The target was a Uma2 family endonuclease from Cyanophyceae.

Target sequence: MTYVLDRELTFEEYLAYDDGTDTRYELVKGRLVPMNPPRGRHGKVTKRLLVKFDQAIEQQGALWSCRWDVGVRTQKKVVRIPDLVIITHEQEDAIDDISAVVETPPLLIVEVVSPGAENQERDYQDKRKEYLAIGVTEYWLVDPGEQKVIVHLLQGNRYQATEYVGSSTIISVAFPALALTAEQVLKG

Starting minibinder sequence: MSKKEEKKEKKKQRLQAIELYLKYLLERLQVLEEAKKNGEEVDEDVYEIVAENIAIFAPLYAKAKAKQ

Folding the sequences together gives this model.
Amino acid sequence: MTYVLDRELTFEEYLAYDDGTDTRYELVKGRLVPMNPPRGRHGKVTKRLLVKFDQAIEQQGALWSCRWDVGVRTQKKVVRIPDLVIITHEQEDAIDDISAVVETPPLLIVEVVSPGAENQERDYQDKRKEYLAIGVTEYWLVDPGEQKVIVHLLQGNRYQATEYVGSSTIISVAFPALALTAEQVLKG
Amino acid sequence: MSKKEEKKEKKKQRLQAIELYLKYLLERLQVLEEAKKNGEEVDEDVYEIVAENIAIFAPLYAKAKAKQ
């Protein structure tokens, strides 16, 4: 039986999808959306944060992991693959032997914004609403194009967003001893 | 721990995880409903996503609980 590319996939079909390539896909309202390789600057930012978060996790003795290439199910037919997630060891253990998609919210998500209005709309509006709804307590938007970092902290039914620029020290609830400025994050 | 004990423990852990998340989603829904009652603006996309996730996890919990 031949799979029709323009039809919507169920979540289970997405988890099983394999076209034999190294392409990663997000599931957006049942449709596969390929993820382009990021620009080198994007990768430098992500790597810097990965290292800093790993150090902070170890320093505070948290039973957490900072992961990349881990999907997050936000809706029935939506799976996002954020640049970084902080998940508990319980969440990580639950996906050890299956496709690496968590169905419960990460503690913290980082999205590094790529150039373009569509990417900004996705990260600032669409993903923010999804992460808010499922209960992601801390959401970082790292925007090299606008030279700012926005940290969203879950407060009731809203995110309280704080913008950091230049030498401003970023306040993280997950990592209260984190000593990073916006420019340090953005420089990569 | 034997394979039988590992399977039973993982099944219990999964049921506990579903229960915890469902309680969390229900709390989120309650916050949104209270905001509506107070005349606060509620994002309809956010509300729908919460409702959808409850619809996913509530039957899963009920089914897993009934087998316990």

All structures and binding effects described here were predicted by computation, and none was measured in the laboratory.

The interaction made by the binder mutant Val31→Tyr + Asn53→Tyr was predicted to lose much of the strength of its parent, the starting design. Val31, in the first helix, had rested against target Gly156 and Asn157, and Asn53, in the second, had hydrogen-bonded to the backbone of target Thr74. The mutant could not be placed reliably. Either ring may have been hard to accommodate, and neither swap was kept.

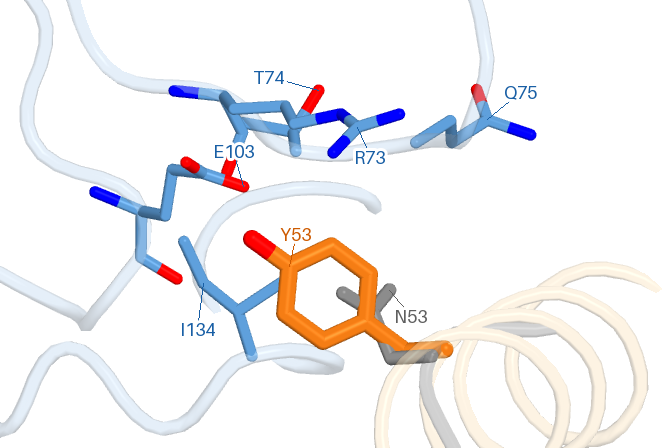
Asn53→Tyr overlaid on the parent's pose near target Arg73, Thr74 and Gln75, with the old side chain gray, the new one orange and target residues blue. Here and below, any dashes link polar atoms that lie close in one sampled model; a bond that most other predictions lack is treated as absent in the text.

The binder with Tyr21→Trp + Asp45→Glu was expected to bind about as avidly as the parent, which was retained. In the first helix, the larger ring traded target Thr104 and Pro105 for Thr74, Glu103 and Ile134. In the second, Glu45 preserved the salt bridge to target Lys129 but approached the like-charged Asp126. Gains and losses may have cancelled.

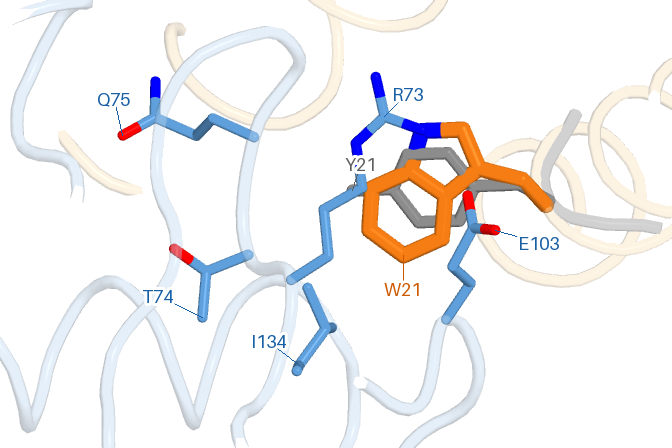
Tyr21→Trp near target Thr74, Glu103 and Ile134, with the old binder overlaid on the new pose.

Gln16→Lys improved the predicted affinity, and this mutant became the parent. Neither side chain at this first-helix position touched the target consistently, and binder Val31 and Glu41 lost their respective contacts with target Gly156 and Arg158. The contacts therefore did not explain the gain.

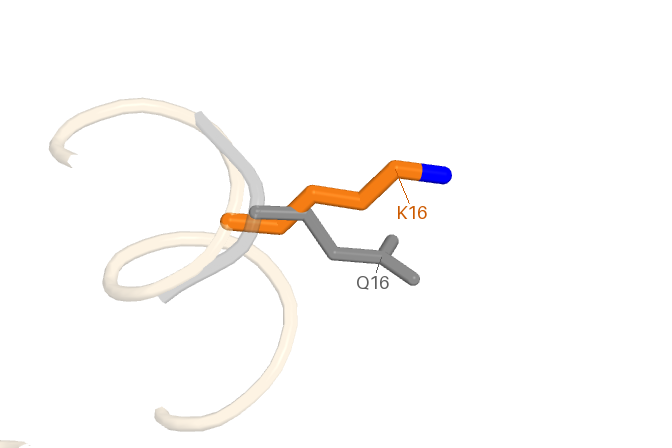
Gln16→Lys, with no target residue close enough to be drawn.

The Val46→Ala mutant's modelled engagement with the target faded sharply, and the swap was dropped. Val46, early in the second helix, had lain against Lys129 and Ala133 of a target helix. With alanine, no dependable binding mode emerged, suggesting that the branched hydrophobic side chain filled a space that a methyl group could not.

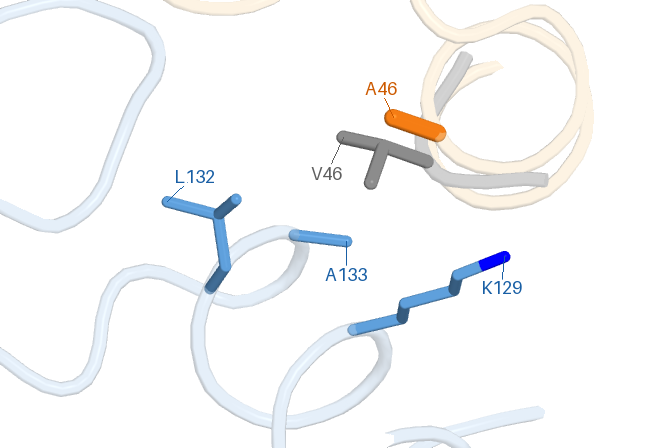
Val46→Ala overlaid on the parent's pose beside target Lys129, Leu132 and Ala133.

The interaction made by Asp45→Glu + Asn53→Tyr was computed to lose strength against the parent, which stayed in place. Glu45 still paired with target Lys129. Tyr53 replaced the hydrogen bond to the Thr74 backbone with bonds to the backbones of target Arg73 and Glu103, but binder Glu52 lost its bond to target Gln75. Since Glu45 had been tolerated earlier, the tyrosine was the likelier cause, despite its broader contacts.

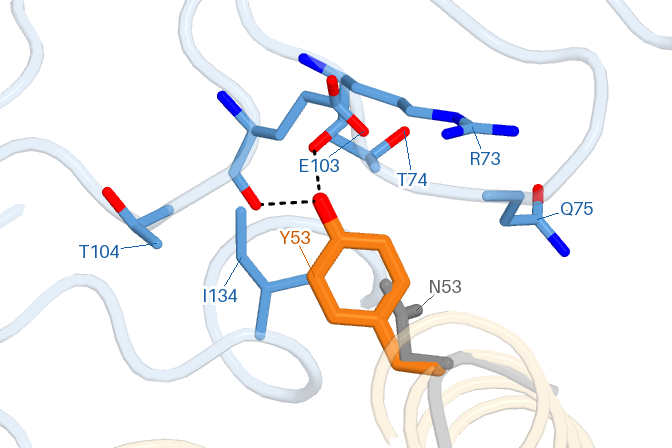
Asn53→Tyr among target Arg73, Thr74, Gln75, Glu103 and Ile134.

The binder with Tyr21→Trp + Asp45→Ser was predicted to bind far less avidly than the parent and was discarded. Tyr21 had contacted target Thr104, Pro105 and the Ile134 backbone, and Asp45 had paired with target Lys129, but the mutant had no credible placement. Trp21 had been tolerated alongside Glu45, which cast suspicion on the serine or the combination, although the parent had also changed since then.

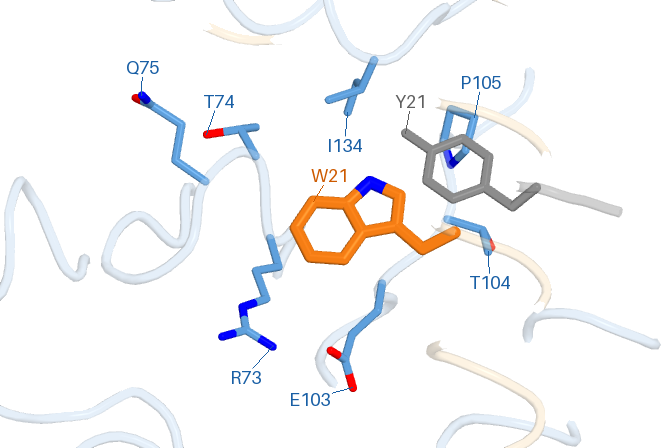
Tyr21→Trp near target Glu103, Thr104, Pro105 and Ile134.

Glu52→Arg greatly weakened the predicted affinity and was not kept. Glu52, in the second helix, had hydrogen-bonded to target Gln75 and leaned against Lys76, whereas the mutant yielded no reliable complex. Reversing the charge beside that lysine plausibly turned attraction into repulsion.

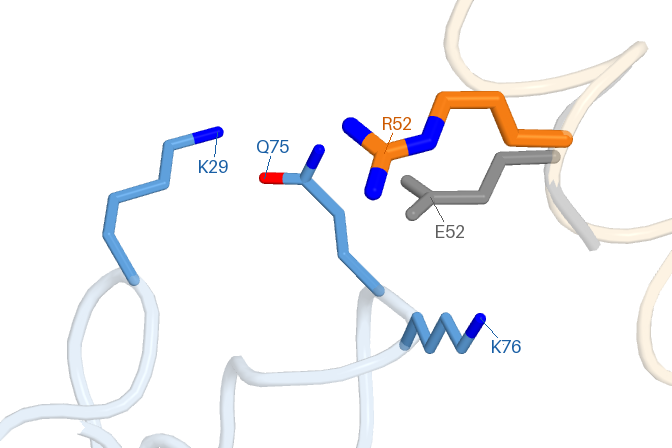
Glu52→Arg overlaid on the parent's pose near target Lys29, Gln75 and Lys76.

With Ala17→Leu + Ile56→Phe, modelled engagement intensified greatly, and the mutant became the parent. Ala17, in the first helix, had made no lasting contact, but leucine reached target Glu90 and Gln91. Phe56, in the second helix, met target Arg73 and Lys76 as isoleucine had, offering an aromatic face of the kind that suits long cationic side chains. Binder Tyr24 also gained a hydrogen bond to the target Gly135 backbone. Either swap, or both, could have produced the gain.

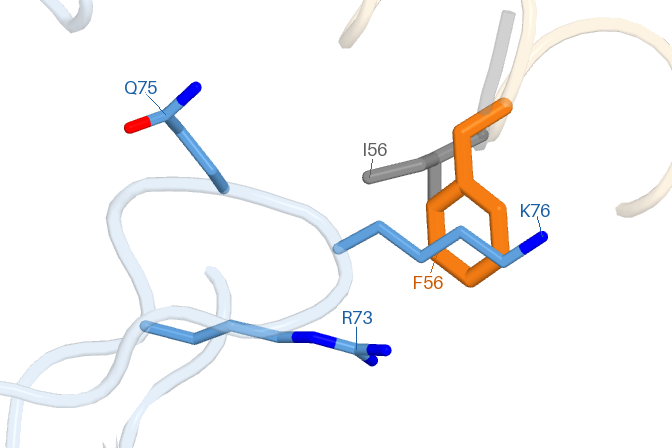
Ile56→Phe beside target Arg73, Gln75 and Lys76.

The interaction made by Ile49→Val + Asn53→Asp was predicted to be far weaker than the parent's, and the pair was dropped. Ile49, in the second helix, had spanned target Gln75, Glu130 and Ala133, whereas the shorter valine reached only Gln75. Asp53 bonded to the backbone of target Lys76 instead of Thr74, and binder Leu17 left Glu90 and Gln91. Lost packing and altered hydrogen bonding may both have unseated the binder.

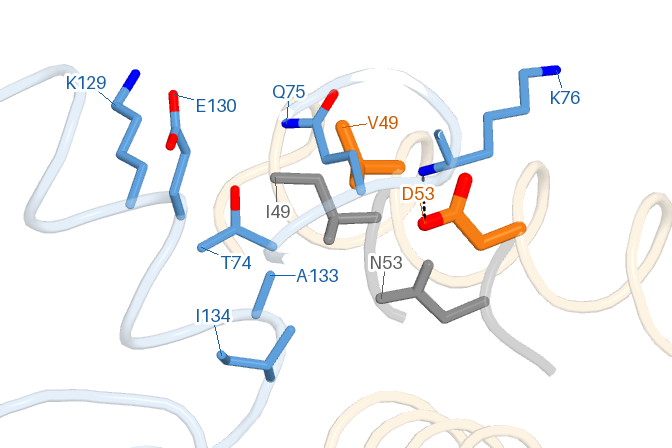
Ile49→Val + Asn53→Asp near target Thr74, Gln75, Lys76, Glu130 and Ala133.

The binder with Asp43→Asn + Asp45→Asn was expected to bind less avidly than the parent and was set aside. Asp43, in the loop between the helices, and Asp45 had both formed salt bridges with target Lys129. The neutral mutant adopted a different pose, with both asparagines against target Ile171 and Asn43 hydrogen-bonded to the Pro176 backbone. Negative charge here apparently helped to position the binder.

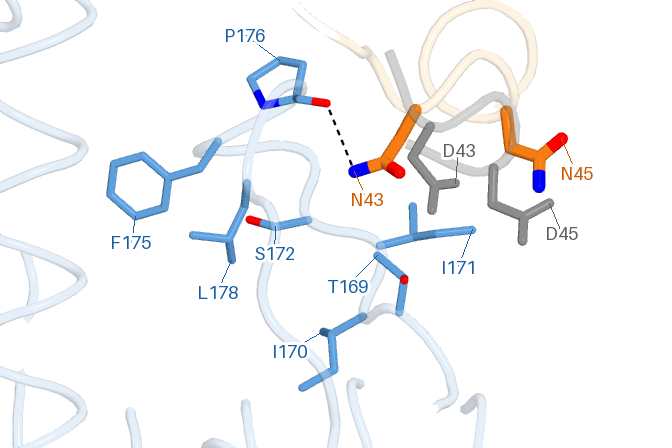
Asp43→Asn + Asp45→Asn near target Ile171 and Pro176, with the old binder overlaid on the new pose.

Tyr21→Phe weakened the predicted affinity, so tyrosine was retained. The ring still lay on target Thr104 and Pro105 and also touched Ile134, but binder Tyr24 lost its bond to the target Gly135 backbone and Val31 left Gly156. A polar group on the ring, which tyrosine and tryptophan both carry, may have helped to seat the first helix, although the parent showed no hydrogen bond from Tyr21.

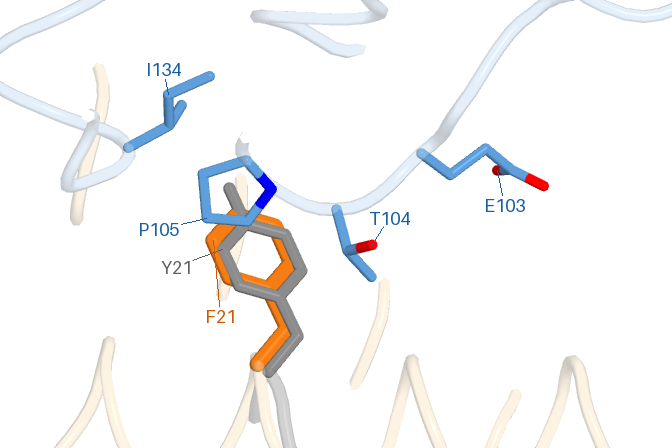
Tyr21→Phe beside target Glu103, Thr104, Pro105 and Ile134.

The Arg28→Met + Val31→Glu mutant's computed engagement intensified, making it the new parent. Late in the first helix, Arg28 had hydrogen-bonded to the backbones of target Leu132 and Gly156, whereas methionine made nonpolar contact with Leu132 and Asn157. Glu31 kept valine's contact with Gly156 but not with Asn157. Binder Tyr24 gained bonds to the target Leu132 and Ala133 backbones, perhaps because the arginine's departure made room.

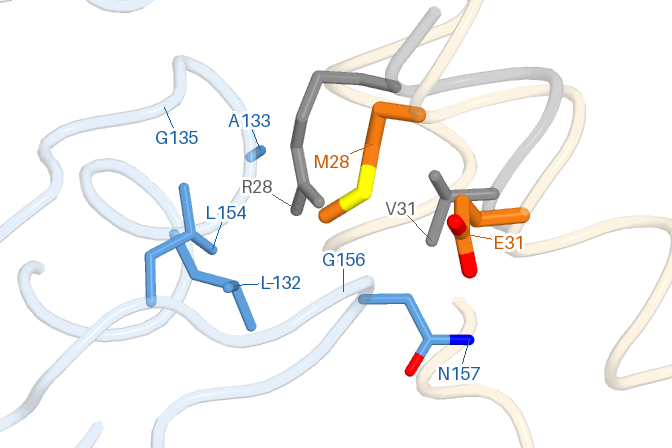
Arg28→Met + Val31→Glu near target Leu132, Gly156 and Asn157.

The interaction made by Lys10→Arg + Leu25→Gln lost much of its predicted strength, and both first-helix swaps were discarded. Lys10 had only grazed target Asp93 and Ile95, and arginine held no persistent contact. Leu25 had brushed target Ala133, and glutamine hydrogen-bonded to that residue's backbone, while binder Tyr24 lost its bonds to Leu132 and Ala133. The glutamine may have competed with the tyrosine, though it was not tested alone.

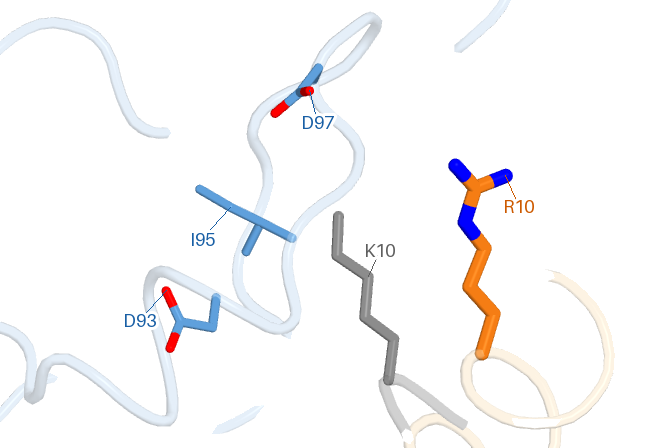
Lys10→Arg near target Asp93, Ile95 and Asp97.

The binder with Lys8→Tyr + Lys11→Asp was predicted to bind about as avidly as the parent, which was kept. These positions, early in the first helix, made no sustained target contact before or after, which probably explained their tolerance of such different chemistry.

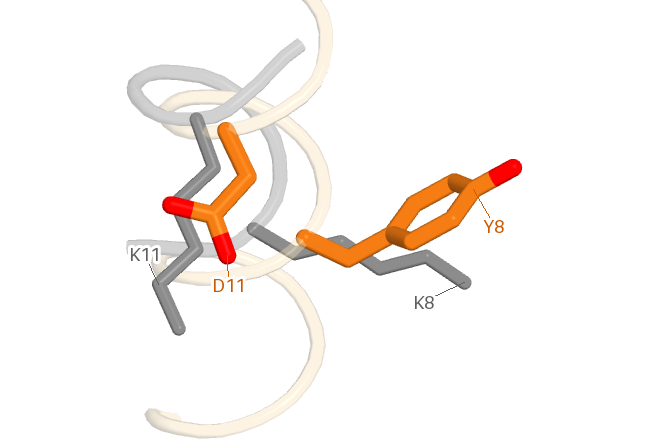
Lys8→Tyr + Lys11→Asp, with no target residue close enough to be drawn.

Arg14→Leu + Tyr24→Lys left the predicted affinity essentially unchanged and was not adopted. Leu14, in the first helix, gave up arginine's salt bridge to target Glu103. Lys24 kept the hydrogen bond to the target Gly135 backbone but lost tyrosine's contacts with Leu132, Ala133 and Ile134. The contacts did not explain why these losses were tolerated, but the result argued against Tyr24's wider bonding being essential.

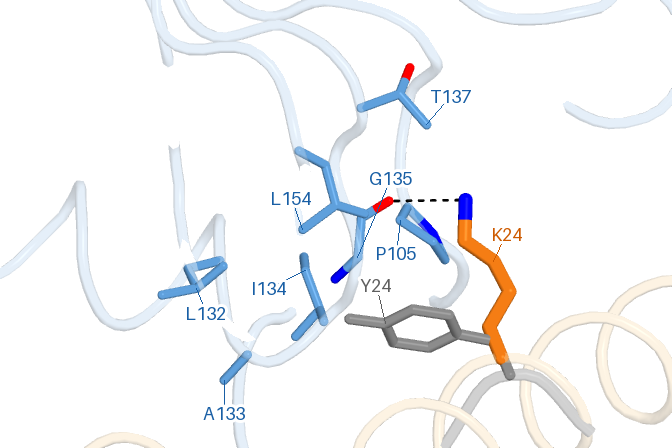
Tyr24→Lys near target Leu132, Ala133, Ile134 and Gly135.

With Glu31→Arg + Asp45→Pro, modelled engagement remained steady, and the parent stood. Arg31 still touched target Gly156 and added a hydrogen bond to its backbone. Pro45 stayed against target Lys129 without a salt bridge. Proline often suits the start of a helix, and with Asp43 still present, the charge at position 45 appeared dispensable in this combination.

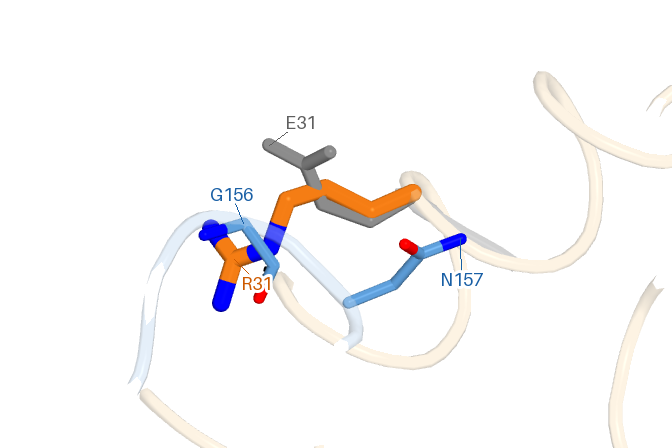
Glu31→Arg beside target Gly156 and Asn157.

The interaction made by Met28→Asn + Val50→Leu was computed to be far weaker than the parent's, and the mutant was dropped. The short, polar Asn28 only skimmed target Leu132 and Asn157, where methionine had packed. Leu50, in the second helix, touched target Ala133 as valine had, and binder Tyr24 lost its bonds to the Ala133 and Gly135 backbones. Lost reach at position 28 or crowding at position 50 could have been responsible.

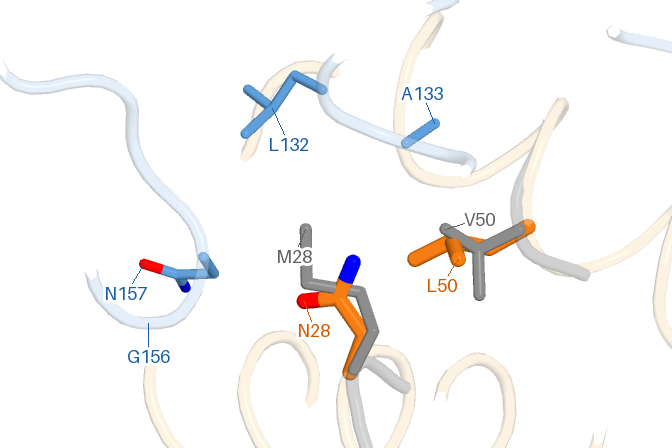
Met28→Asn + Val50→Leu near target Leu132, Ala133, Gly156 and Asn157.

The binder with Glu31→Val + Asp45→Glu was expected to bind about as avidly as the parent, which was retained. Val31 touched target Asn157 instead of Gly156, and Glu45 maintained the salt bridge to target Lys129. Because restoring valine had little apparent cost, Met28 was probably the main source of the earlier gain from Arg28→Met + Val31→Glu.

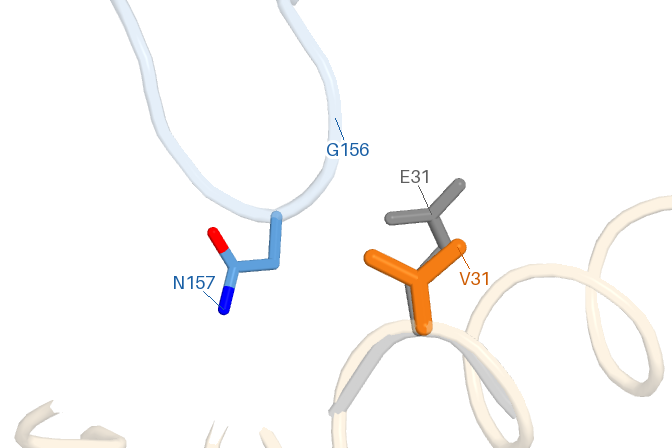
Glu31→Val beside target Gly156 and Asn157.

The best design overall carried Gln16→Lys + Ala17→Leu + Arg28→Met + Val31→Glu + Ile56→Phe. Its interface was modelled with confidence, and it was predicted to bind far better than the starting design.

Final sequence: MSKKEEKKEKKKQRLKLIELYLKYLLEMLQELEEAKKNGEEVDEDVYEIVAENIAFFAPLYAKAKAKQ

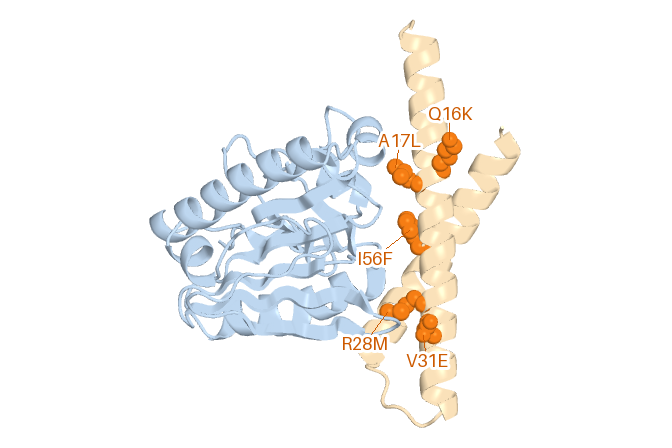
The final complex, with the target pale blue, the binder pale orange and side chains that differ from the start shown as orange spheres.

Overall, the predictions favored hydrophobic side chains against the target helix running from Lys129 to Ile134: valine at binder position 46, probably Ile49 and Val50, and the long, nonpolar Met28 on target Leu132. They also favored Tyr21 on target Thr104 and Pro105 and, as a pair, Leu17 near target Glu90 and Gln91 with Phe56 against Arg73 and Lys76. The preferred polar contacts were acidic residues facing target Lys129, Glu52 beside target Gln75 and Lys76, and the small, neutral Asn53 on the Thr74 backbone. Position 24 accepted tyrosine or lysine, both hydrogen bond donors to target Gly135. Lys16 was favored without a clear structural reason, while positions 8, 11, 14 and 31 tolerated varied chemistry.

The predictions disfavored shrinking Val46 to alanine, replacing Glu52 with arginine, removing the Tyr21 hydroxyl, and neutralizing Asp43 and Asp45 together. Mutants containing Gln25, Asn28, Ser45, Val49, Leu50, or tyrosine or aspartate at position 53 also had weaker predicted binding, though each of those swaps was tested only alongside another.